How does a binder grip a surface that mixes charge with grease? This site on a bacterial multi-ubiquitin domain-containing protein sets acidic D22 and D23 and polar T20, S77 and H78 among the largely nonpolar Y48, V53, F58, I74, I76 and V79. Covering such a patch means burying hydrophobic groups without stranding polar ones.

The target sequence: MEREKDQQHDDHGKENVTITIDDNPWTVHRGHHTVAELKTLAGVPLAYDLDRVIDGKFEPLPDDGGVTIKGGEIFISHVKDGSSS

The starting binder, a nanobody: QVQLVESGGGLVQTGDSLRLSCAASGRSLSDYTTGWFRQAPGKERELVAAITGKLGIAYYADFAKGRFTISRDNAKNMLYLRMSSLKPEDTAVYYCAARPSFSIAKSPDEYDYWGQGTQVTVSS

Numbering runs sequentially along each chain, without an antibody scheme. All structures and binding outcomes here are computer predictions, not measurements. Each step modifies the best design so far, the baseline, and is compared with it.

## Step 1: positions 57 and 102

What do I to L at position 57 and F to L at position 102 do to the binder's affinity? They lower it, by prediction. In the baseline, I57 in CDR2 rests on the target's F58, and F102 in CDR3 on its D22 and D23. The variant cannot be placed reliably, so neither leucine can be singled out.

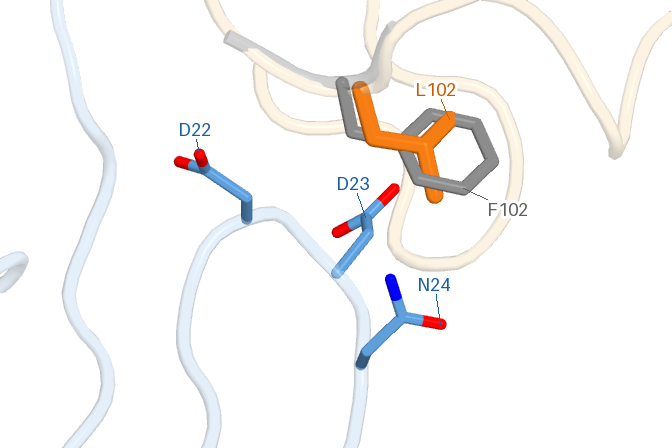
F to L at position 102 beside the target's D22, D23 and N24, with the old side chain gray, the new one orange and target residues blue. In every panel, a dashed line is a polar contact in that particular model; a bond that most other predictions lack is treated as absent in the text.

## Step 2: positions 55, 56 and 102

What follows for target engagement from L to R at position 55, G to L at 56 and F to I at 102? Probably much weaker engagement. In CDR2, L55 normally lies against the target's T20 and D23, while G56 grazes D23. Extra bulk might crowd this turn, but no dependable model emerges to confirm that.

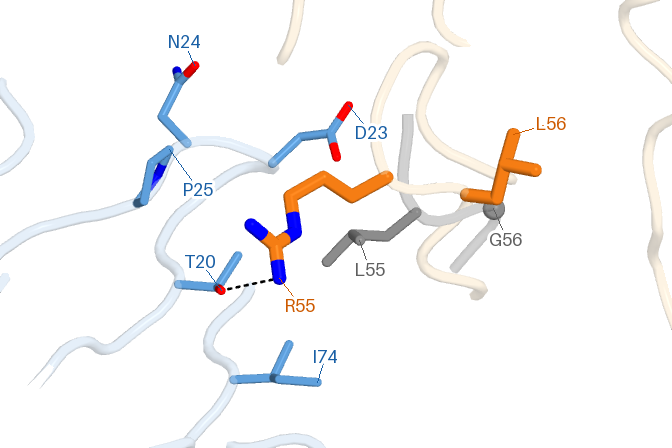
L to R at position 55 and G to L at 56, with the target's T20, D23, N24, P25 and I74.

## Step 3: position 106

Is K to R at position 106 likely to harm binding? No, it is likely beneficial. In CDR3, K106 has no lasting target contact, whereas R106 forms a salt bridge with the target's D81. Arginine's longer reach and broad charged tip plausibly make the difference. R106 joins the baseline.

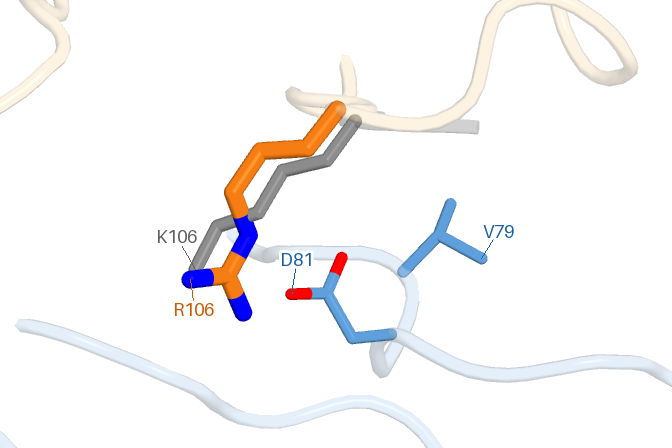
K to R at position 106, near the target's V79 and D81.

## Step 4: positions 59 and 104

Is a variant with Y to E at position 59 and I to L at 104 predicted to bind more strongly? Yes, it appears to. In CDR2, E59 keeps tyrosine's contacts with the target's F58 and H78 and adds a hydrogen bond to H78. In CDR3, L104 retains the backbone hydrogen bonds to the target's S77 and V79 and extends its packing from H78 to F58 and I76. The binder's R106 now meets H78 too. Either substitution could help, and both are kept.

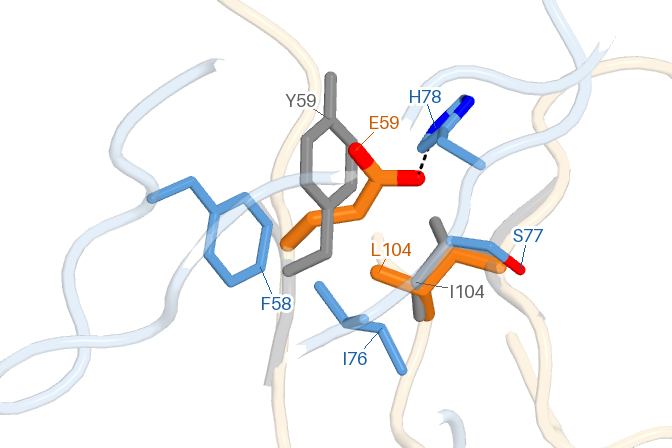
I to L at position 104 and Y to E at 59, with the target's F58, I76, S77 and H78.

## Step 5: positions 34 and 101

How do T to S at position 34 and S to N at 101 affect affinity? Predicted affinity holds steady. Neither position, in CDR1 and CDR3 respectively, has a persistent target contact before or after. The baseline stays.

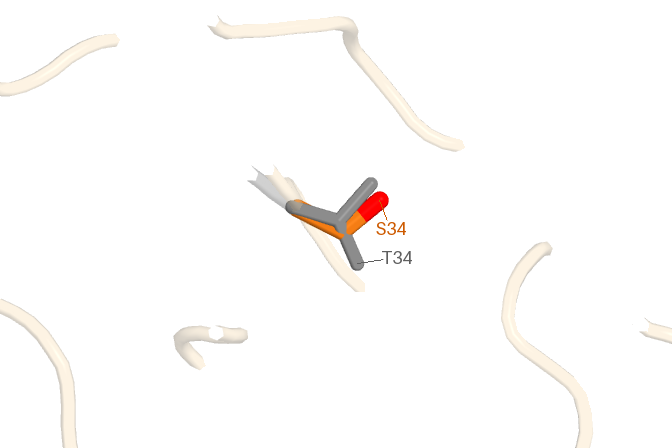
T to S at position 34, with no target residue near enough to draw.

## Step 6: position 55

What is the consequence of L to Q at position 55 for engagement? It is expected to weaken. Q55 keeps the backbone hydrogen bond to the target's D23 but leaves T20, and the binder's I57 loses touch with the target's V53. In this background, the polar side chain seems to seat CDR2 less snugly.

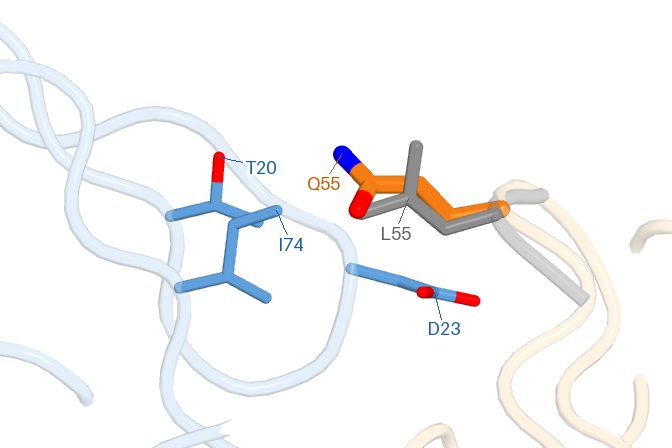
L to Q at position 55, with the target's T20, D23 and I74.

## Step 7: positions 102, 106 and 110

Are F to L at position 102, R to Q at 106 and E to L at 110 likely to be harmful? Yes, the predicted loss is large. L102 keeps the target's D23 but loses D22, Q106 gives up H78, and the binder's I57 slips off V53. L110 still touches the target's V79, as glutamate does. Losing arginine is a plausible cause, though it is not isolated.

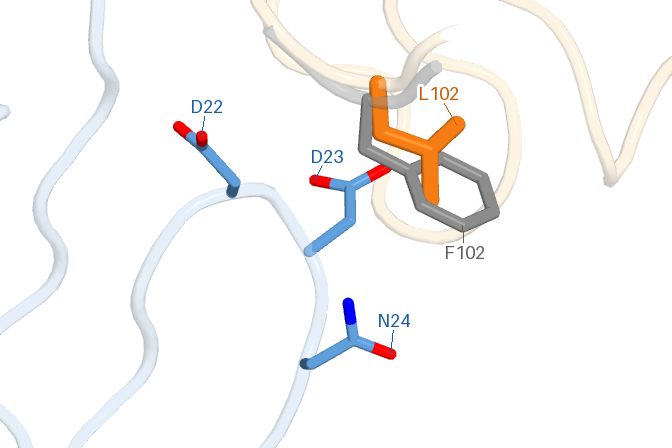
F to L at position 102, with the target's D22, D23 and N24.

## Step 8: positions 55, 58 and 105

Do L to T at position 55, A to Y at 58 and A to S at 105 strengthen predicted binding? No, it appears weaker. T55 gains a hydrogen bond to the target's D23 but loses T20. The binder's residue 58 still only brushes the target's F58, and residue 105 stays against V79. An added hydrogen bond evidently guarantees no net gain.

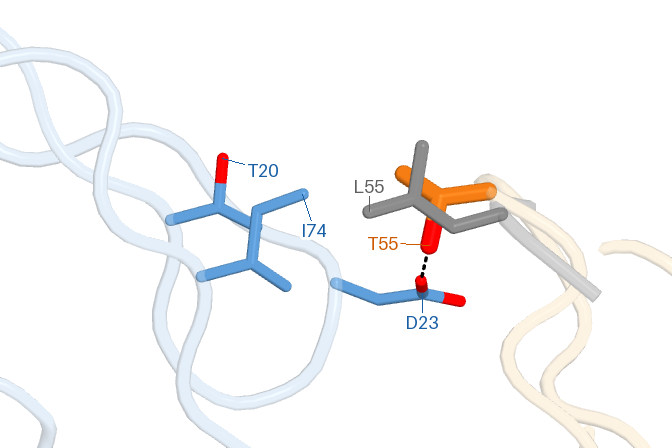
L to T at position 55, with the target's T20, D23 and I74.

## Step 9: positions 58, 59 and 104

What do A to F at position 58, E to Y at 59 and L to N at 104 do to affinity? They lower it sharply in the prediction, leaving no credible bound arrangement. Tyrosine replaces the carboxylate that bonds to the target's H78, and asparagine offers a polar group to its nonpolar F58 and I76. Either could be costly, as could the added bulk at 58.

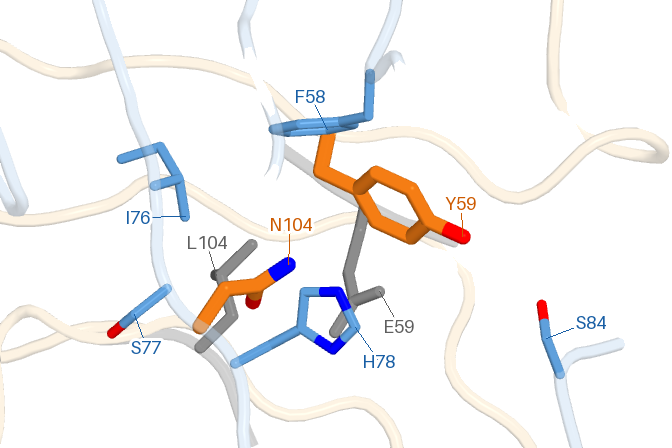
L to N at position 104 and E to Y at 59, with the target's F58, I76, S77, H78 and S84.

## Step 10: positions 33, 55 and 102

How does engagement respond to T to I at position 33, L to Q at 55 and F to G at 102? It probably strengthens. Residue 33, in CDR1, remains off the interface, and Q55 this time holds both T20 and D23 on the target. G102 gives up phenylalanine's packing and only skims the target's D22, but neighboring S103 gains a hydrogen bond to the target's S77 and contact with H78. Removing the ring may let CDR3 settle closer. All three substitutions are carried forward.

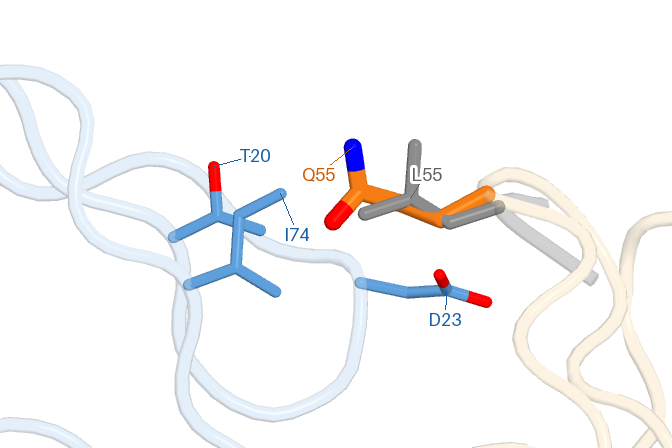
L to Q at position 55, with the target's T20, D23 and I74.

## Step 11: positions 57, 99 and 105

Would I to V at position 57, R to G at 99 and A to G at 105 harm binding? Yes, severely, according to the prediction. In the baseline, I57 fits against the target's V53, F58 and I76, while A105 touches V79 and R99 grazes it. Trimming these side chains may cost packing and loosen CDR3, but the variant's placement is too uncertain to tell.

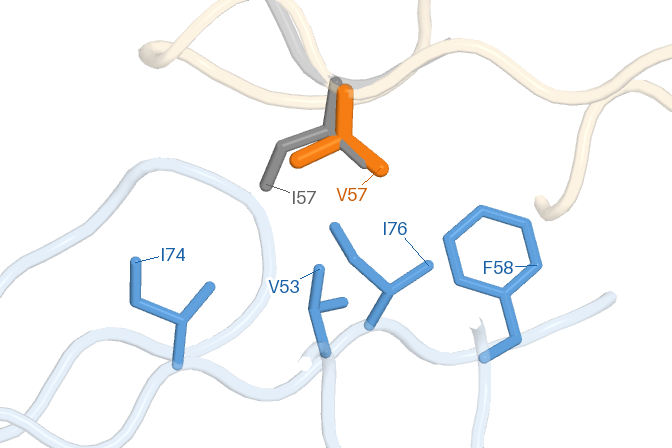
I to V at position 57, laid onto the earlier design's pose, with the target's V53, F58, I74 and I76.

## Step 12: positions 99, 102 and 106

Is the variant with R to S at position 99, G to Y at 102 and R to S at 106 expected to bind more strongly? No, it appears far weaker, with no reliable fit. Serine is probably too short to reproduce R106's hydrogen bond to the target's H78, and tyrosine returns bulk beside its D22. Their shares cannot be separated from that of position 99.

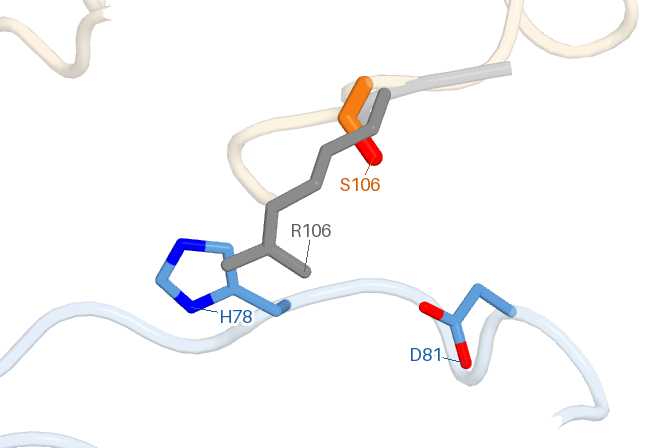
R to S at position 106, laid onto the earlier design's pose, with the target's H78 and D81.

## Step 13: position 104

What does L to I at position 104 do to affinity? It lowers the predicted affinity. I104 keeps both backbone bonds and its contacts with the target's I76 and H78, but misses F58. Leucine branches farther from the backbone, which apparently suits this patch and suggests that it contributes to the gain in step 4.

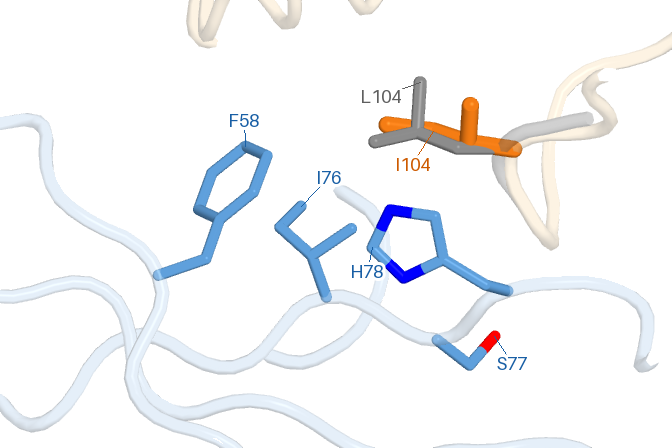
L to I at position 104, with the target's F58, I76, S77 and H78.

## Step 14: positions 52, 103 and 106

What happens to engagement with T to V at position 52, S to T at 103 and R to Q at 106? It is predicted to fall steeply, and the complex cannot be modelled with confidence. Valine removes a hydroxyl near the target's D23, threonine adds a methyl where S103 nestles among its Y48, S77 and H78, and glutamine removes the charge beside H78. Any of these could contribute.

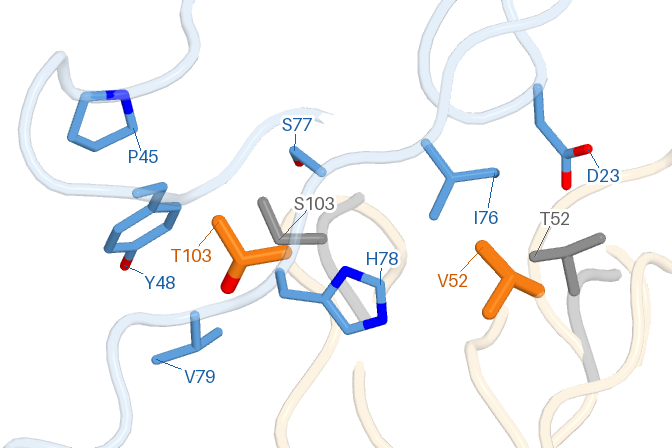
S to T at position 103 and T to V at 52, laid onto the earlier design's pose, with the target's D23, P45, Y48, I76, S77, H78 and V79.

## Step 15: position 55

Is Q to L at position 55 likely to be harmful? No, it is likely neutral. L55 keeps the target's T20 and D23 and adds I74, while the binder's I57 loses I76, perhaps an even trade. Leucine's advantage in step 6 thus seems to depend on background, and the gain in step 10 probably comes from position 33 or 102. Q55 stays.

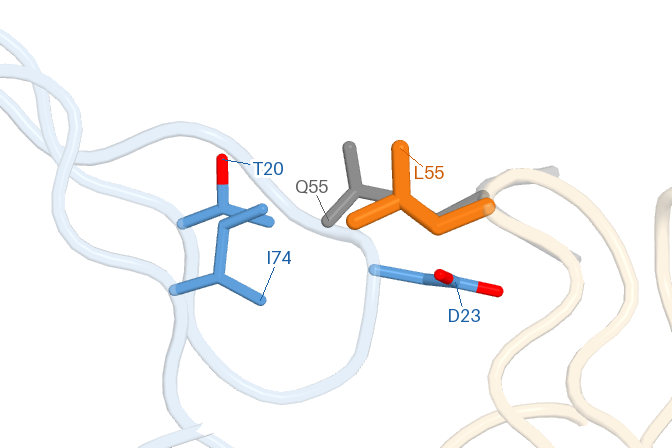
Q to L at position 55, with the target's T20, D23 and I74.

## Step 16: position 103

Does S to N at position 103 make for stronger predicted binding? No, it appears much weaker. N103 still touches the target's Y48 and S77 but loses the S77 hydrogen bond and the H78 contact. The binder's L104 loses H78 and its backbone bond to V79, and A105 also leaves V79. New contacts, from I57 to the target's I74 and a salt bridge from R106 to its D51, do not compensate. The larger side chain seems to pry CDR3 out of position.

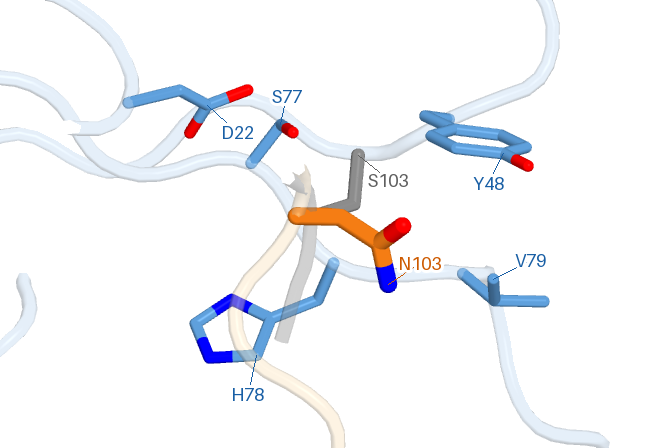
S to N at position 103, with the target's D22, Y48, S77, H78 and V79.

## Step 17: positions 55 and 102

How do Q to K at position 55 and G to N at 102 change affinity? They greatly reduce it, as computed. Lysine might seem a natural partner for the target's D23, but the baseline bonds to it through residue 55's backbone, which needs no charge. Asparagine adds bulk near the target's D22. Without a trustworthy model, the cause stays open.

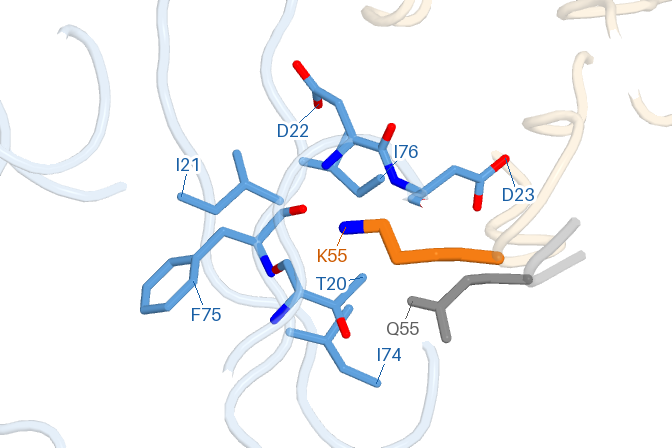
Q to K at position 55, laid onto the earlier design's pose, with the target's T20, I21, D22, D23, I74, F75 and I76.

## Step 18: position 102

What should G to M at position 102 mean for engagement? Probably weaker engagement. M102 presses against the target's D22, which glycine only skims, but the binder's S103 loses its contact with the target's H78. This supports the idea that a side chain at 102 hinders its neighbor's fit.

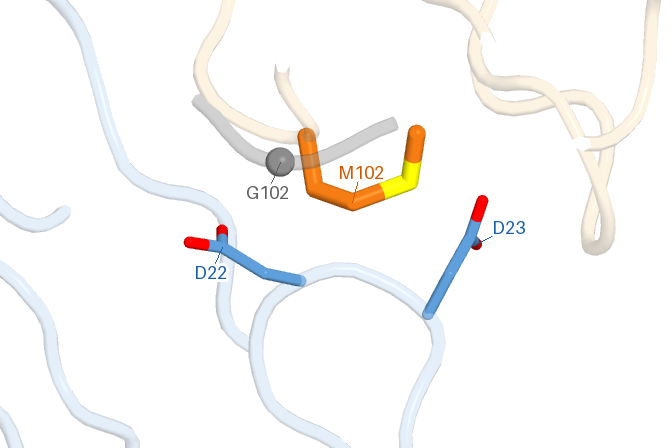
G to M at position 102, with the target's D22 and D23.

## Step 19: positions 55, 102 and 104

Are Q to L at position 55, G to F at 102 and L to P at 104 likely to hurt binding? Yes, the predicted harm is large, and no convincing complex forms. L55 alone appears neutral, which points to the other two. Phenylalanine restores bulk near the target's D22, and proline lacks the amide hydrogen that residue 104 likely uses to pair with the target's backbone.

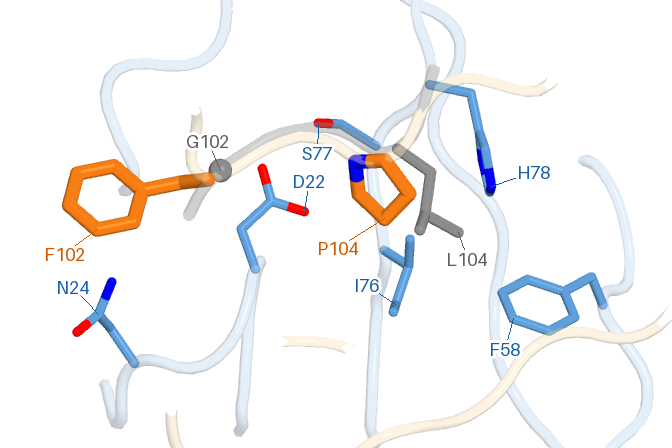
L to P at position 104 and G to F at 102, with the target's D22, N24, F58, I76, S77 and H78.

## What the target asks of a binder

The best design is the one from step 10. It carries I33, Q55, E59, G102, L104 and R106, and is predicted, with a confidently modelled interface, to bind far better than the start.

Its sequence: QVQLVESGGGLVQTGDSLRLSCAASGRSLSDYITGWFRQAPGKERELVAAITGKQGIAEYADFAKGRFTISRDNAKNMLYLRMSSLKPEDTAVYYCAARPSGSLARSPDEYDYWGQGTQVTVSS

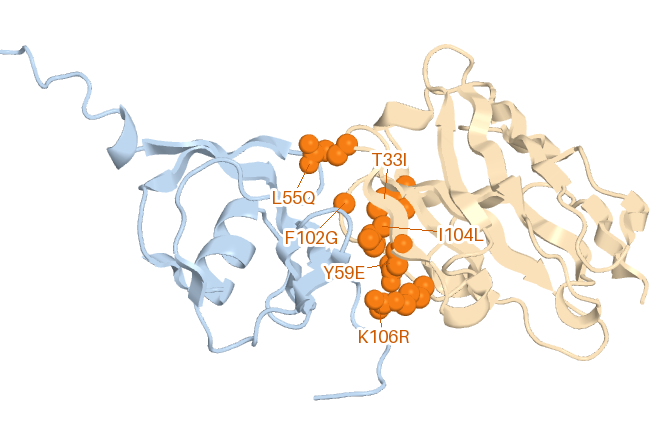
The final complex, with the target pale blue, the binder pale orange and side chains that differ from the start as orange spheres.

The predictions favor two backbone anchors: binder residues 53 to 55 bonded to the target's D23, and residue 104 bonded to its S77 and V79. Between them, the hydrophobic I57 and L104 cover the target's F58 and I76, with leucine preferred to isoleucine at 104. The target's H78 is met by hydrogen bonds from E59 and R106, although glutamate's benefit is never isolated. Small side chains suit the neighboring CDR3 positions: glycine at 102, serine at 103 to bond with the target's S77, and alanine at 105, which joins E110 against its V79. Position 55 accepts glutamine or leucine in the final background.

The predictions argue against enlarging residues 102 or 103. They also discourage replacing R106, putting a positive charge at 55, or placing a polar residue or proline at 104, though that evidence comes largely from combined substitutions.